Replacements in an antibody Fv directed at a DUF6176 family protein

Target, a DUF6176 family protein from Gammaproteobacteria: METKLLKILLKPRSKTRVKQLINYIKKNIDQPKFEMAQKGYFWDSVFYESDQENDYLLIVLKSSDFSNIMLDDSQLVETEFRAFYNQFRKDCWHPSGYKDLEVLACFNQAMEFGIN

Starting Fv, with heavy (HC) and light (LC) chains each numbered sequentially: VH: EVQLQQSGAELVKPGASVKLSCKASGYTFTDLAIYWVKQRPGQGPEWIGEIFPKMGFTKFNEKFKSKATLTVDKSSSTAYIQLSSLTSEDSAVYYCSSYDINSDRGDASDYWGQGTTLTVSS VL: DVVMTQTPKFLLVSAGDRVTITCKASQSVRKYLAWYQQKPGQSPKLLIYYASKRYTGVPDRFTGSGYGTDFTFTISAVQAEDLAVYFCQQLNYDPLTFGGGTKLEIK

In silico complex, binder last:
Amino acid sequence: METKLLKILLKPRSKTRVKQLINYIKKNIDQPKFEMAQKGYFWDSVFYESDQENDYLLIVLKSSDFSNIMLDDSQLVETEFRAFYNQFRKDCWHPSGYKDLEVLACFNQAMEFGIN
Amino acid sequence: EVQLQQSGAELVKPGASVKLSCKASGYTFTDLAIYWVKQRPGQGPEWIGEIFPKMGFTKFNEKFKSKATLTVDKSSSTAYIQLSSLTSEDSAVYYCSSYDINSDRGDASDYWGQGTTLTVSS
Amino acid sequence: DVVMTQTPKFLLVSAGDRVTITCKASQSVRKYLAWYQQKPGQSPKLLIYYASKRYTGVPDRFTGSGYGTDFTFTISAVQAEDLAVYFCQQLNYDPLTFGGGTKLEIK
Repeated sequence: METKLLKILLKPRSKTRVKQLINYIKKNIDQPKFEMAQKGYFWDSVFYESDQENDYLLIVLKSSDFSNIMLDDSQLVETEFRAFYNQFRKDCWHPSGYKDLEVLACFNQAMEFGIN
Repeated sequence: EVQLQQSGAELVKPGASVKLSCKASGYTFTDLAIYWVKQRPGQGPEWIGEIFPKMGFTKFNEKFKSKATLTVDKSSSTAYIQLSSLTSEDSAVYYCSSYDINSDRGDASDYWGQGTTLTVSS
Repeated sequence: DVVMTQTPKFLLVSAGDRVTITCKASQSVRKYLAWYQQKPGQSPKLLIYYASKRYTGVPDRFTGSGYGTDFTFTISAVQAEDLAVYFCQQLNYDPLTFGGGTKLEIK
């Protein structure tokens, strides 16, 4: 599995909406799981960071092959989850956007027996 | 050009519930966030909570979470606040206020209703 | 909750005077501060957002400044129609919180 880290700049006051989104995903995993499978990647873990200047949503992404993922949402069926997530982005993502952080290493296979 | 028209003054007894309305016009309702403010004479305003009409997401001031319920009716472009278990401490002017969720103004409210006076009296 | 301490509570001034109102936040709200004007018997109107940006149609005599915890609102030459209560609002944290207000009266 390949790994990437997406760092999203958030508008202020977004923490409650992030928690609402995460709770929705936990309770309704089938639609998000199916959609992520169609896109060719999934969310492994999600973090919220707040510093003195900004708030961020950090998403660890996993894929078997990031060179062959769907980047365009226009072909996805409008599910309740897709509507929920699209509204979350509109309300909470800062217009300045997000960063794909440079991956230096992924040690998963090298440390397989040392990490449970 | 957004106009927020609130329902008229209410006189209610302690222990009752009341539902106040805020009708939006002149704008696409689902592009607005609607929030509610309580203002008593001589006191600063208090933010009660807000609702995002398209999906019905809400955020609350914890102080008001058990007191207030926020809803919308998209077909009539109307937001509602229901206040329960009323006491004299709930007597105030209640404002609905809105901002365009697409604007870059830090959620500052550029549209305000005229206010609804609620009086809780035995 | 972020406490917004607004001073002064009351100002009595003459037309043409410079007015300064301050808001102090109990913790940094960064730039996310707005100023409102509420004339007698009316609902609030937005004057300033992002601490210093004038809302559309707001006269140049109204200015705001500050970042973090200390914010200042200034009317450079007060006019009779500026009789109102002015209050700040922080927009960095839920719950949104307001200053206690400053009542401005003109001699």

All structures and binding effects described here were computed, and none was measured.

(1) The mutant carrying HC D31V and HC Y99R was predicted to bind less tightly than the starting design, which remained the incumbent. HC Asp31 in CDR-H1 had formed a salt bridge with target Lys90, and HC Tyr99 in CDR-H3 had hydrogen-bonded to target Arg13. The mutant could not be placed reliably on the target, but removing an acid near one basic residue and adding a positive charge near another plausibly spoiled the charge match.

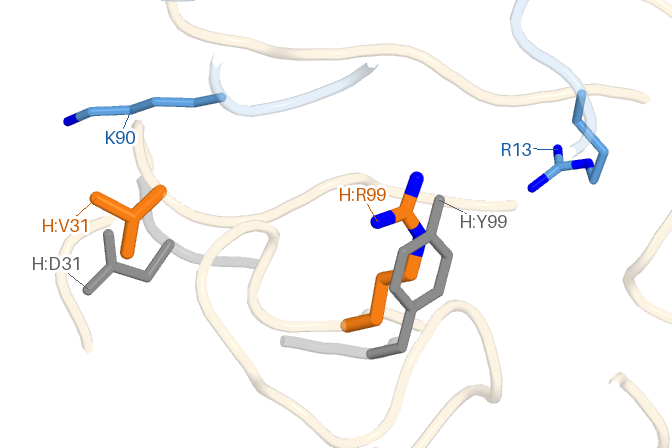
HC Y99R and HC D31V beside target Arg13 and Lys90, with old side chains in gray, new ones in orange and target residues in blue. Only one of the repeated predictions is pictured each time, with dashes for its possible hydrogen bonds; a bond that most other predictions lack is treated as absent in the text.

(2) According to the prediction, the mutant combining HC E50D, Y99R and D107N bound worse than the incumbent, and it was dropped. HC Glu50 in CDR-H2 and HC Asp107 in CDR-H3 had both formed salt bridges with target Arg13. No dependable structure emerged. Shortening one acid, neutralizing the other and introducing an arginine probably made the site less hospitable to Arg13.

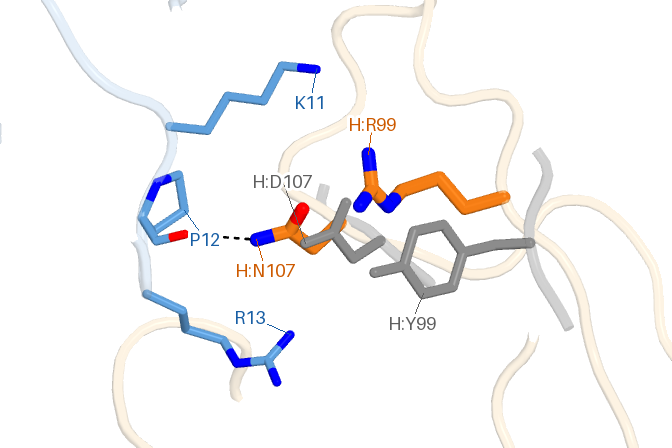
HC D107N and HC Y99R with target Lys11, Pro12 and Arg13.

(3) When LC Y93E was introduced, predicted binding improved, and this mutant became the incumbent. Tyrosine and glutamate alike only grazed target Arg13 from this CDR-L3 position, while elsewhere HC Lys59 gained contact with target Thr16. The direct contacts did not explain the gain, although extra negative charge near Arg13 may have helped.

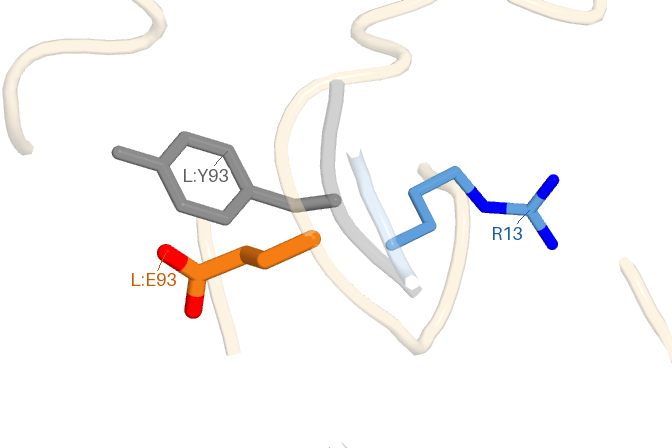
LC Y93E with target Arg13.

(4) For modelled binding, LC R30Y was detrimental, and the incumbent stood. LC Arg30 in CDR-L1 had formed a salt bridge with target Asp55, hydrogen-bonded to the backbone of Asp51 and Asn54, and lain against Gln52, Glu53 and Asn54. The mutant's binding mode was uncertain, but an uncharged ring presumably could not replace a flexible cation against this acidic loop.

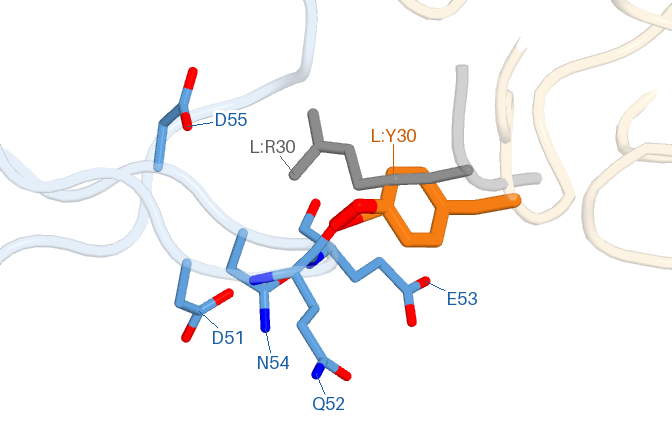
LC R30Y with target residues Asp51 through Asp55.

(5) The mutant with LC L91F and LC L96F was compared with the incumbent, and its computed binding was judged far worse. In CDR-L3, Leu96 had rested against target Arg13, while Leu91 had only brushed target Pro12 and Arg13. With no trustworthy model of the complex, crowding by the two larger rings was only a possible cause. Both leucines were retained.

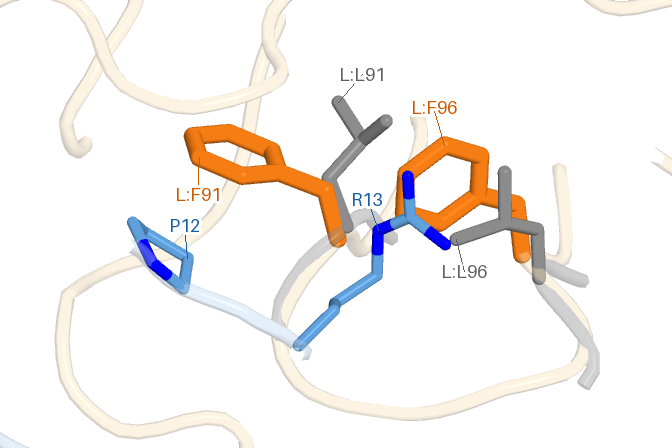
LC L96F and LC L91F with target Pro12 and Arg13.

(6) The combination of HC D107Q, LC N92A and LC L96E amounted to a large predicted setback and was discarded. It removed the salt bridge from HC Asp107 to target Arg13 and put a charge where LC Leu96 had offered that residue a nonpolar surface. LC Asn92 had made only marginal contact with target Pro12 and Arg13. The new contacts could not be established, nor the loss assigned to one replacement.

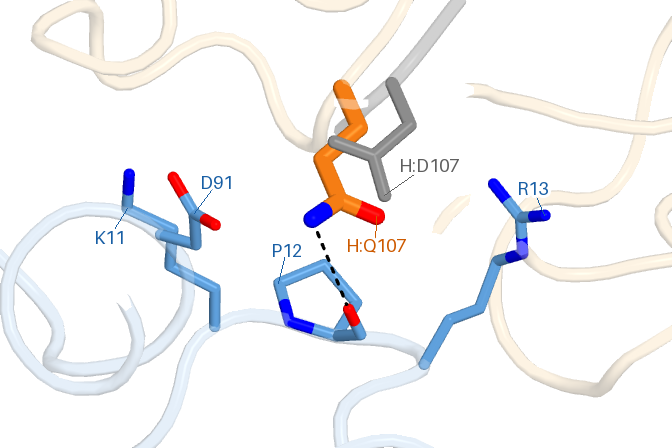
HC D107Q with target Lys11, Pro12, Arg13 and Asp91.

(7) The mutant carrying HC K54N, N102D and D107Q was predicted to bind more tightly than the incumbent and replaced it. In CDR-H2, Asn54 kept the lysine's contact with target Gln87 and added a hydrogen bond to it. In CDR-H3, Asp102 formed a salt bridge with target Lys11, which the asparagine had scarcely reached. HC Gln107 traded the salt bridge with target Arg13 for a hydrogen bond, and also lay against target Pro12 and bonded to its backbone. Elsewhere, HC Ile101 gained packing against target Lys11, and LC Lys31 paired with target Glu53 as LC Arg30 lost contact with it. The added polar contacts probably contributed, though no replacement was tested alone.

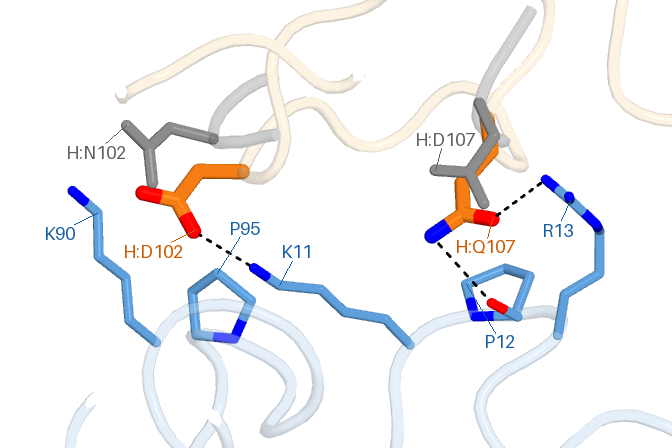
HC D107Q and HC N102D with target Lys11, Pro12, Arg13, Lys90 and Pro95.

(8) According to the prediction, the LC R30S mutant bound worse than the incumbent, so arginine was kept. Serine only skimmed target Gln52 and Glu53, without the salt bridge to Asp55 or the backbone hydrogen bonds to Asp51 and Asn54. Contacts from LC Lys31, LC Asp94 and HC Met55 to target Glu53, Thr16 and Ala83, respectively, also disappeared. Together with mutant 4, this suggested a need for both reach and positive charge.

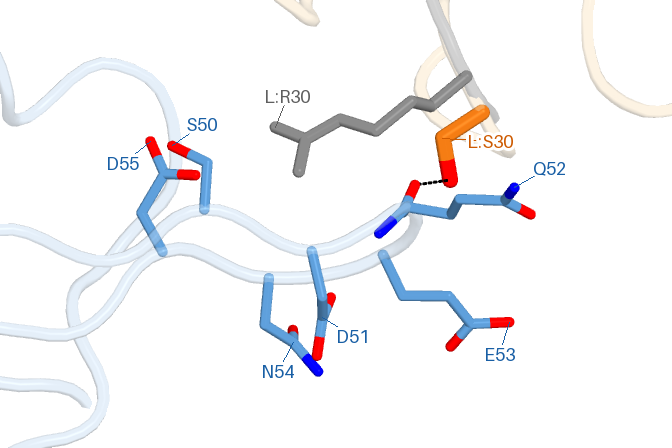
LC R30S with target residues Ser50 through Asp55.

(9) When HC N54L and LC L96V were introduced, expected binding stayed about the same, and the incumbent was unchanged. HC Leu54 still leaned on target Gln87 but could not hydrogen-bond to it. LC Val96 met target Arg13 as leucine had, and LC Asp94 gained packing against that arginine. The changes may have been minor or may have offset each other.

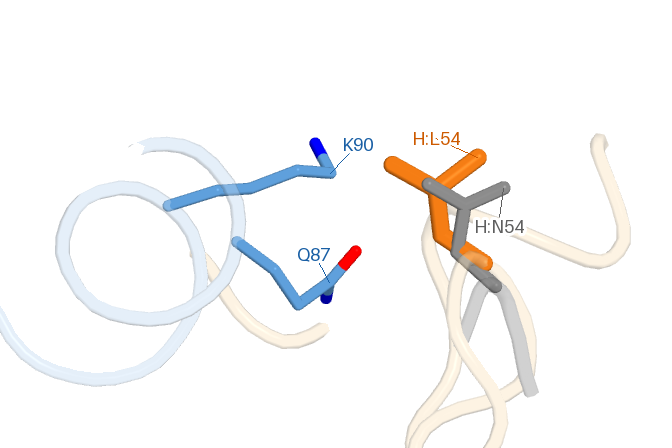
HC N54L with target Gln87 and Lys90.

(10) For predicted binding, HC F57L together with LC R30S and LC K31F was strongly detrimental, and none was kept. In CDR-H2, Leu57 preserved the phenylalanine's contacts with target Arg17 and Phe84 but not Gln87. The LC replacements removed the salt bridges to target Asp55 and Glu53, and HC Gln107 lost its hold on target Pro12. New contacts, including those from LC framework Tyr67 to target Glu53, evidently did not compensate.

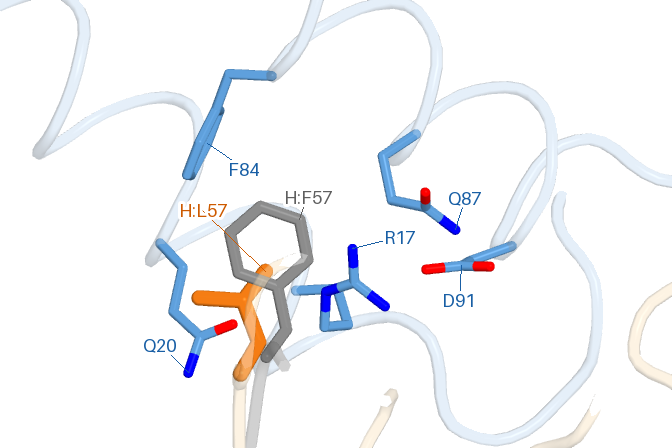
HC F57L with target Arg17, Gln20, Phe84, Gln87 and Asp91.

(11) The mutant with HC E50Y and LC N92T was assessed against the incumbent, and its modelled binding was judged far worse. It yielded no credible bound arrangement and was set aside. Because LC Asn92 had hardly engaged target Arg13, exchanging the salt-bridging HC Glu50 for a bulky neutral ring seemed the likelier cause.

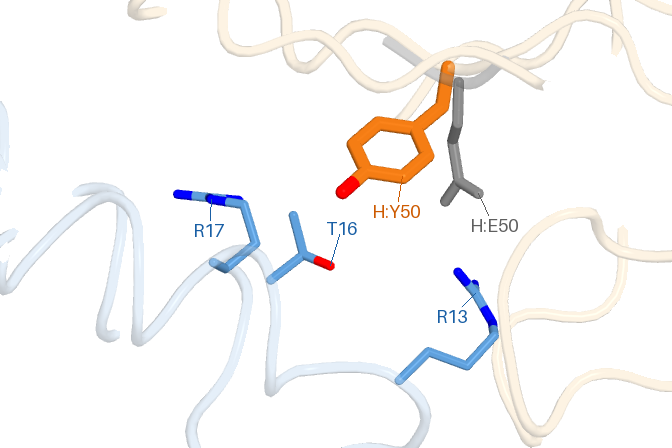
HC E50Y with target Arg13, Thr16 and Arg17.

(12) Taken together, LC R30K and LC L96I were a neutral change in the prediction, leaving the incumbent in place. LC Lys30 reproduced the arginine's salt bridge to target Asp55 and its backbone hydrogen bonds, and added a bond to target Ser50, although LC Lys31 lost its pairing with target Glu53. LC Ile96 still lay against target Arg13. Both positions appeared to tolerate close chemical relatives.

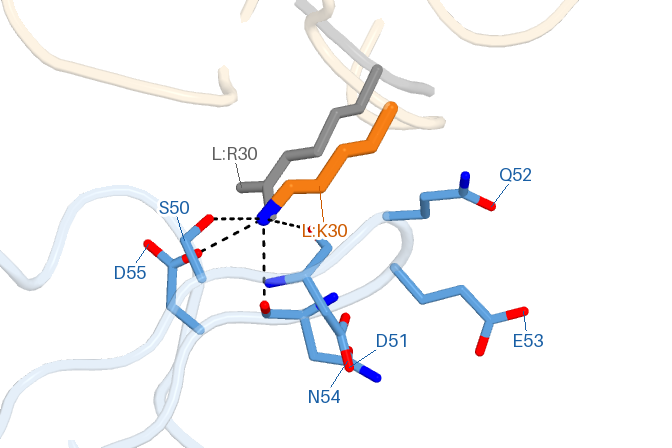
LC R30K with target residues Ser50 through Asp55.

(13) The mutant carrying HC E50Q and HC G106W was predicted to bind far less tightly than the incumbent and was rejected. HC Gln50 offered target Arg13 a hydrogen bond in place of a salt bridge. In CDR-H3, Trp106 pressed against target Pro12, which glycine had scarcely met, but packing was lost between HC Phe57 and target Gln87 and between HC Ile101 and target Lys11. The missing charge, the added bulk or both could have been responsible.

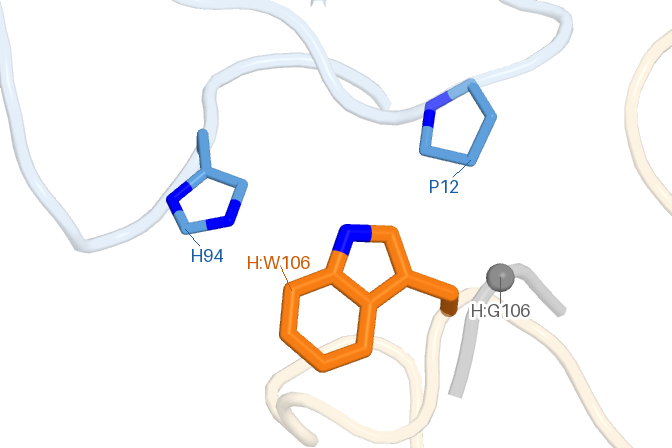
HC G106W with target Pro12 and His94.

(14) According to the prediction, the mutant with HC D102E and LC D94A bound far worse than the incumbent, which was retained. HC Asp102 had paired with target Lys11, while LC Asp94 in CDR-L3 had formed a salt bridge with target Arg13 and a hydrogen bond with Thr16. The mutant's placement was unresolved. Alanine could supply neither side-chain bond, and the longer glutamate may also have fitted poorly.

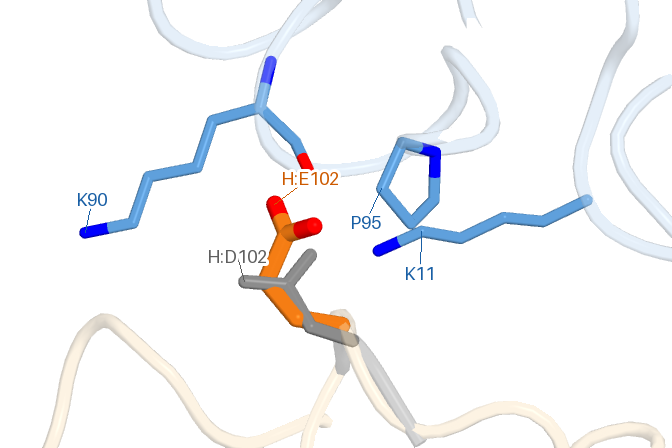
HC D102E with target Lys11, Lys90 and Pro95.

(15) When HC F52Y and LC L96V were introduced, computed binding improved, and both were carried forward. In CDR-H2, Tyr52 kept the phenylalanine's contact with target Asp91 and also reached target Arg17. LC Val96 stayed against target Arg13, and LC Asp94 again gained packing there. A hydroxyl-bearing ring plausibly suited its charged neighbors, and the valine's presence in neutral mutant 9 hinted at a role for the tyrosine, but neither replacement was isolated.

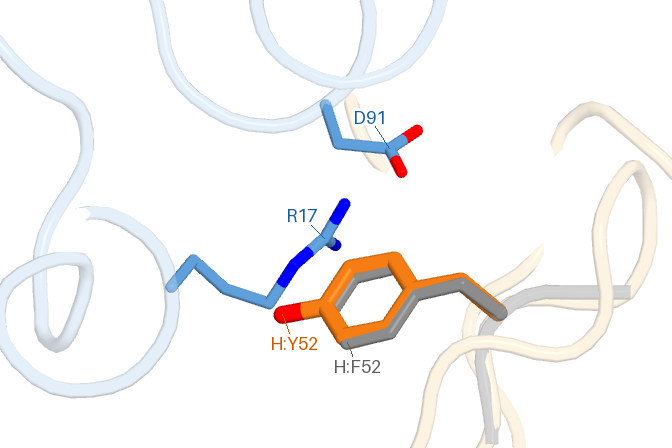
HC F52Y with target Arg17 and Asp91.

Mutant 15 was the best design overall, carrying HC F52Y, K54N, N102D and D107Q with LC Y93E and L96V. It was predicted to bind far better than the starting design, and its interface was modelled with moderate confidence.

Final Fv: VH: EVQLQQSGAELVKPGASVKLSCKASGYTFTDLAIYWVKQRPGQGPEWIGEIYPNMGFTKFNEKFKSKATLTVDKSSSTAYIQLSSLTSEDSAVYYCSSYDIDSDRGQASDYWGQGTTLTVSS VL: DVVMTQTPKFLLVSAGDRVTITCKASQSVRKYLAWYQQKPGQSPKLLIYYASKRYTGVPDRFTGSGYGTDFTFTISAVQAEDLAVYFCQQLNEDPVTFGGGTKLEIK

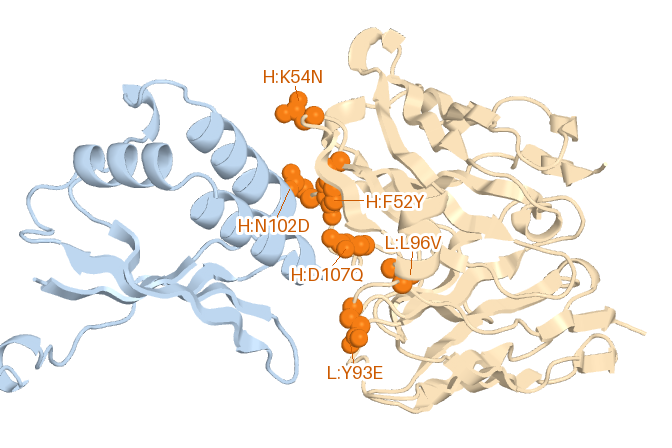
The whole final complex, with the target in pale blue, the binder in pale orange and side chains that differ from the start as orange spheres.

The predictions favored a binder that matched two oppositely charged parts of the target. Around target Lys11 and Arg13, they favored the acids HC Glu50, HC Asp102 and LC Asp94, with LC Glu93 nearby, hydrogen bonds from HC Tyr99 and Gln107, and an aliphatic side chain at LC position 96. Against the acidic stretch from target Asp51 to Asp55, they favored arginine or lysine at LC position 30, supported by LC Lys31. The helical surface bearing target Arg17, Phe84, Gln87 and Asp91 was best met by aromatic HC Tyr52 and Phe57, nonpolar HC Met55 and polar HC Asn54.

The clearest change to avoid was loss of the long, positive side chain at LC position 30. On evidence from combined replacements only, the predictions also disfavored replacing HC Glu50 or LC Asp94, placing arginine at HC position 99, placing glutamate at LC position 96, and adding bulky rings near target Pro12 and Arg13.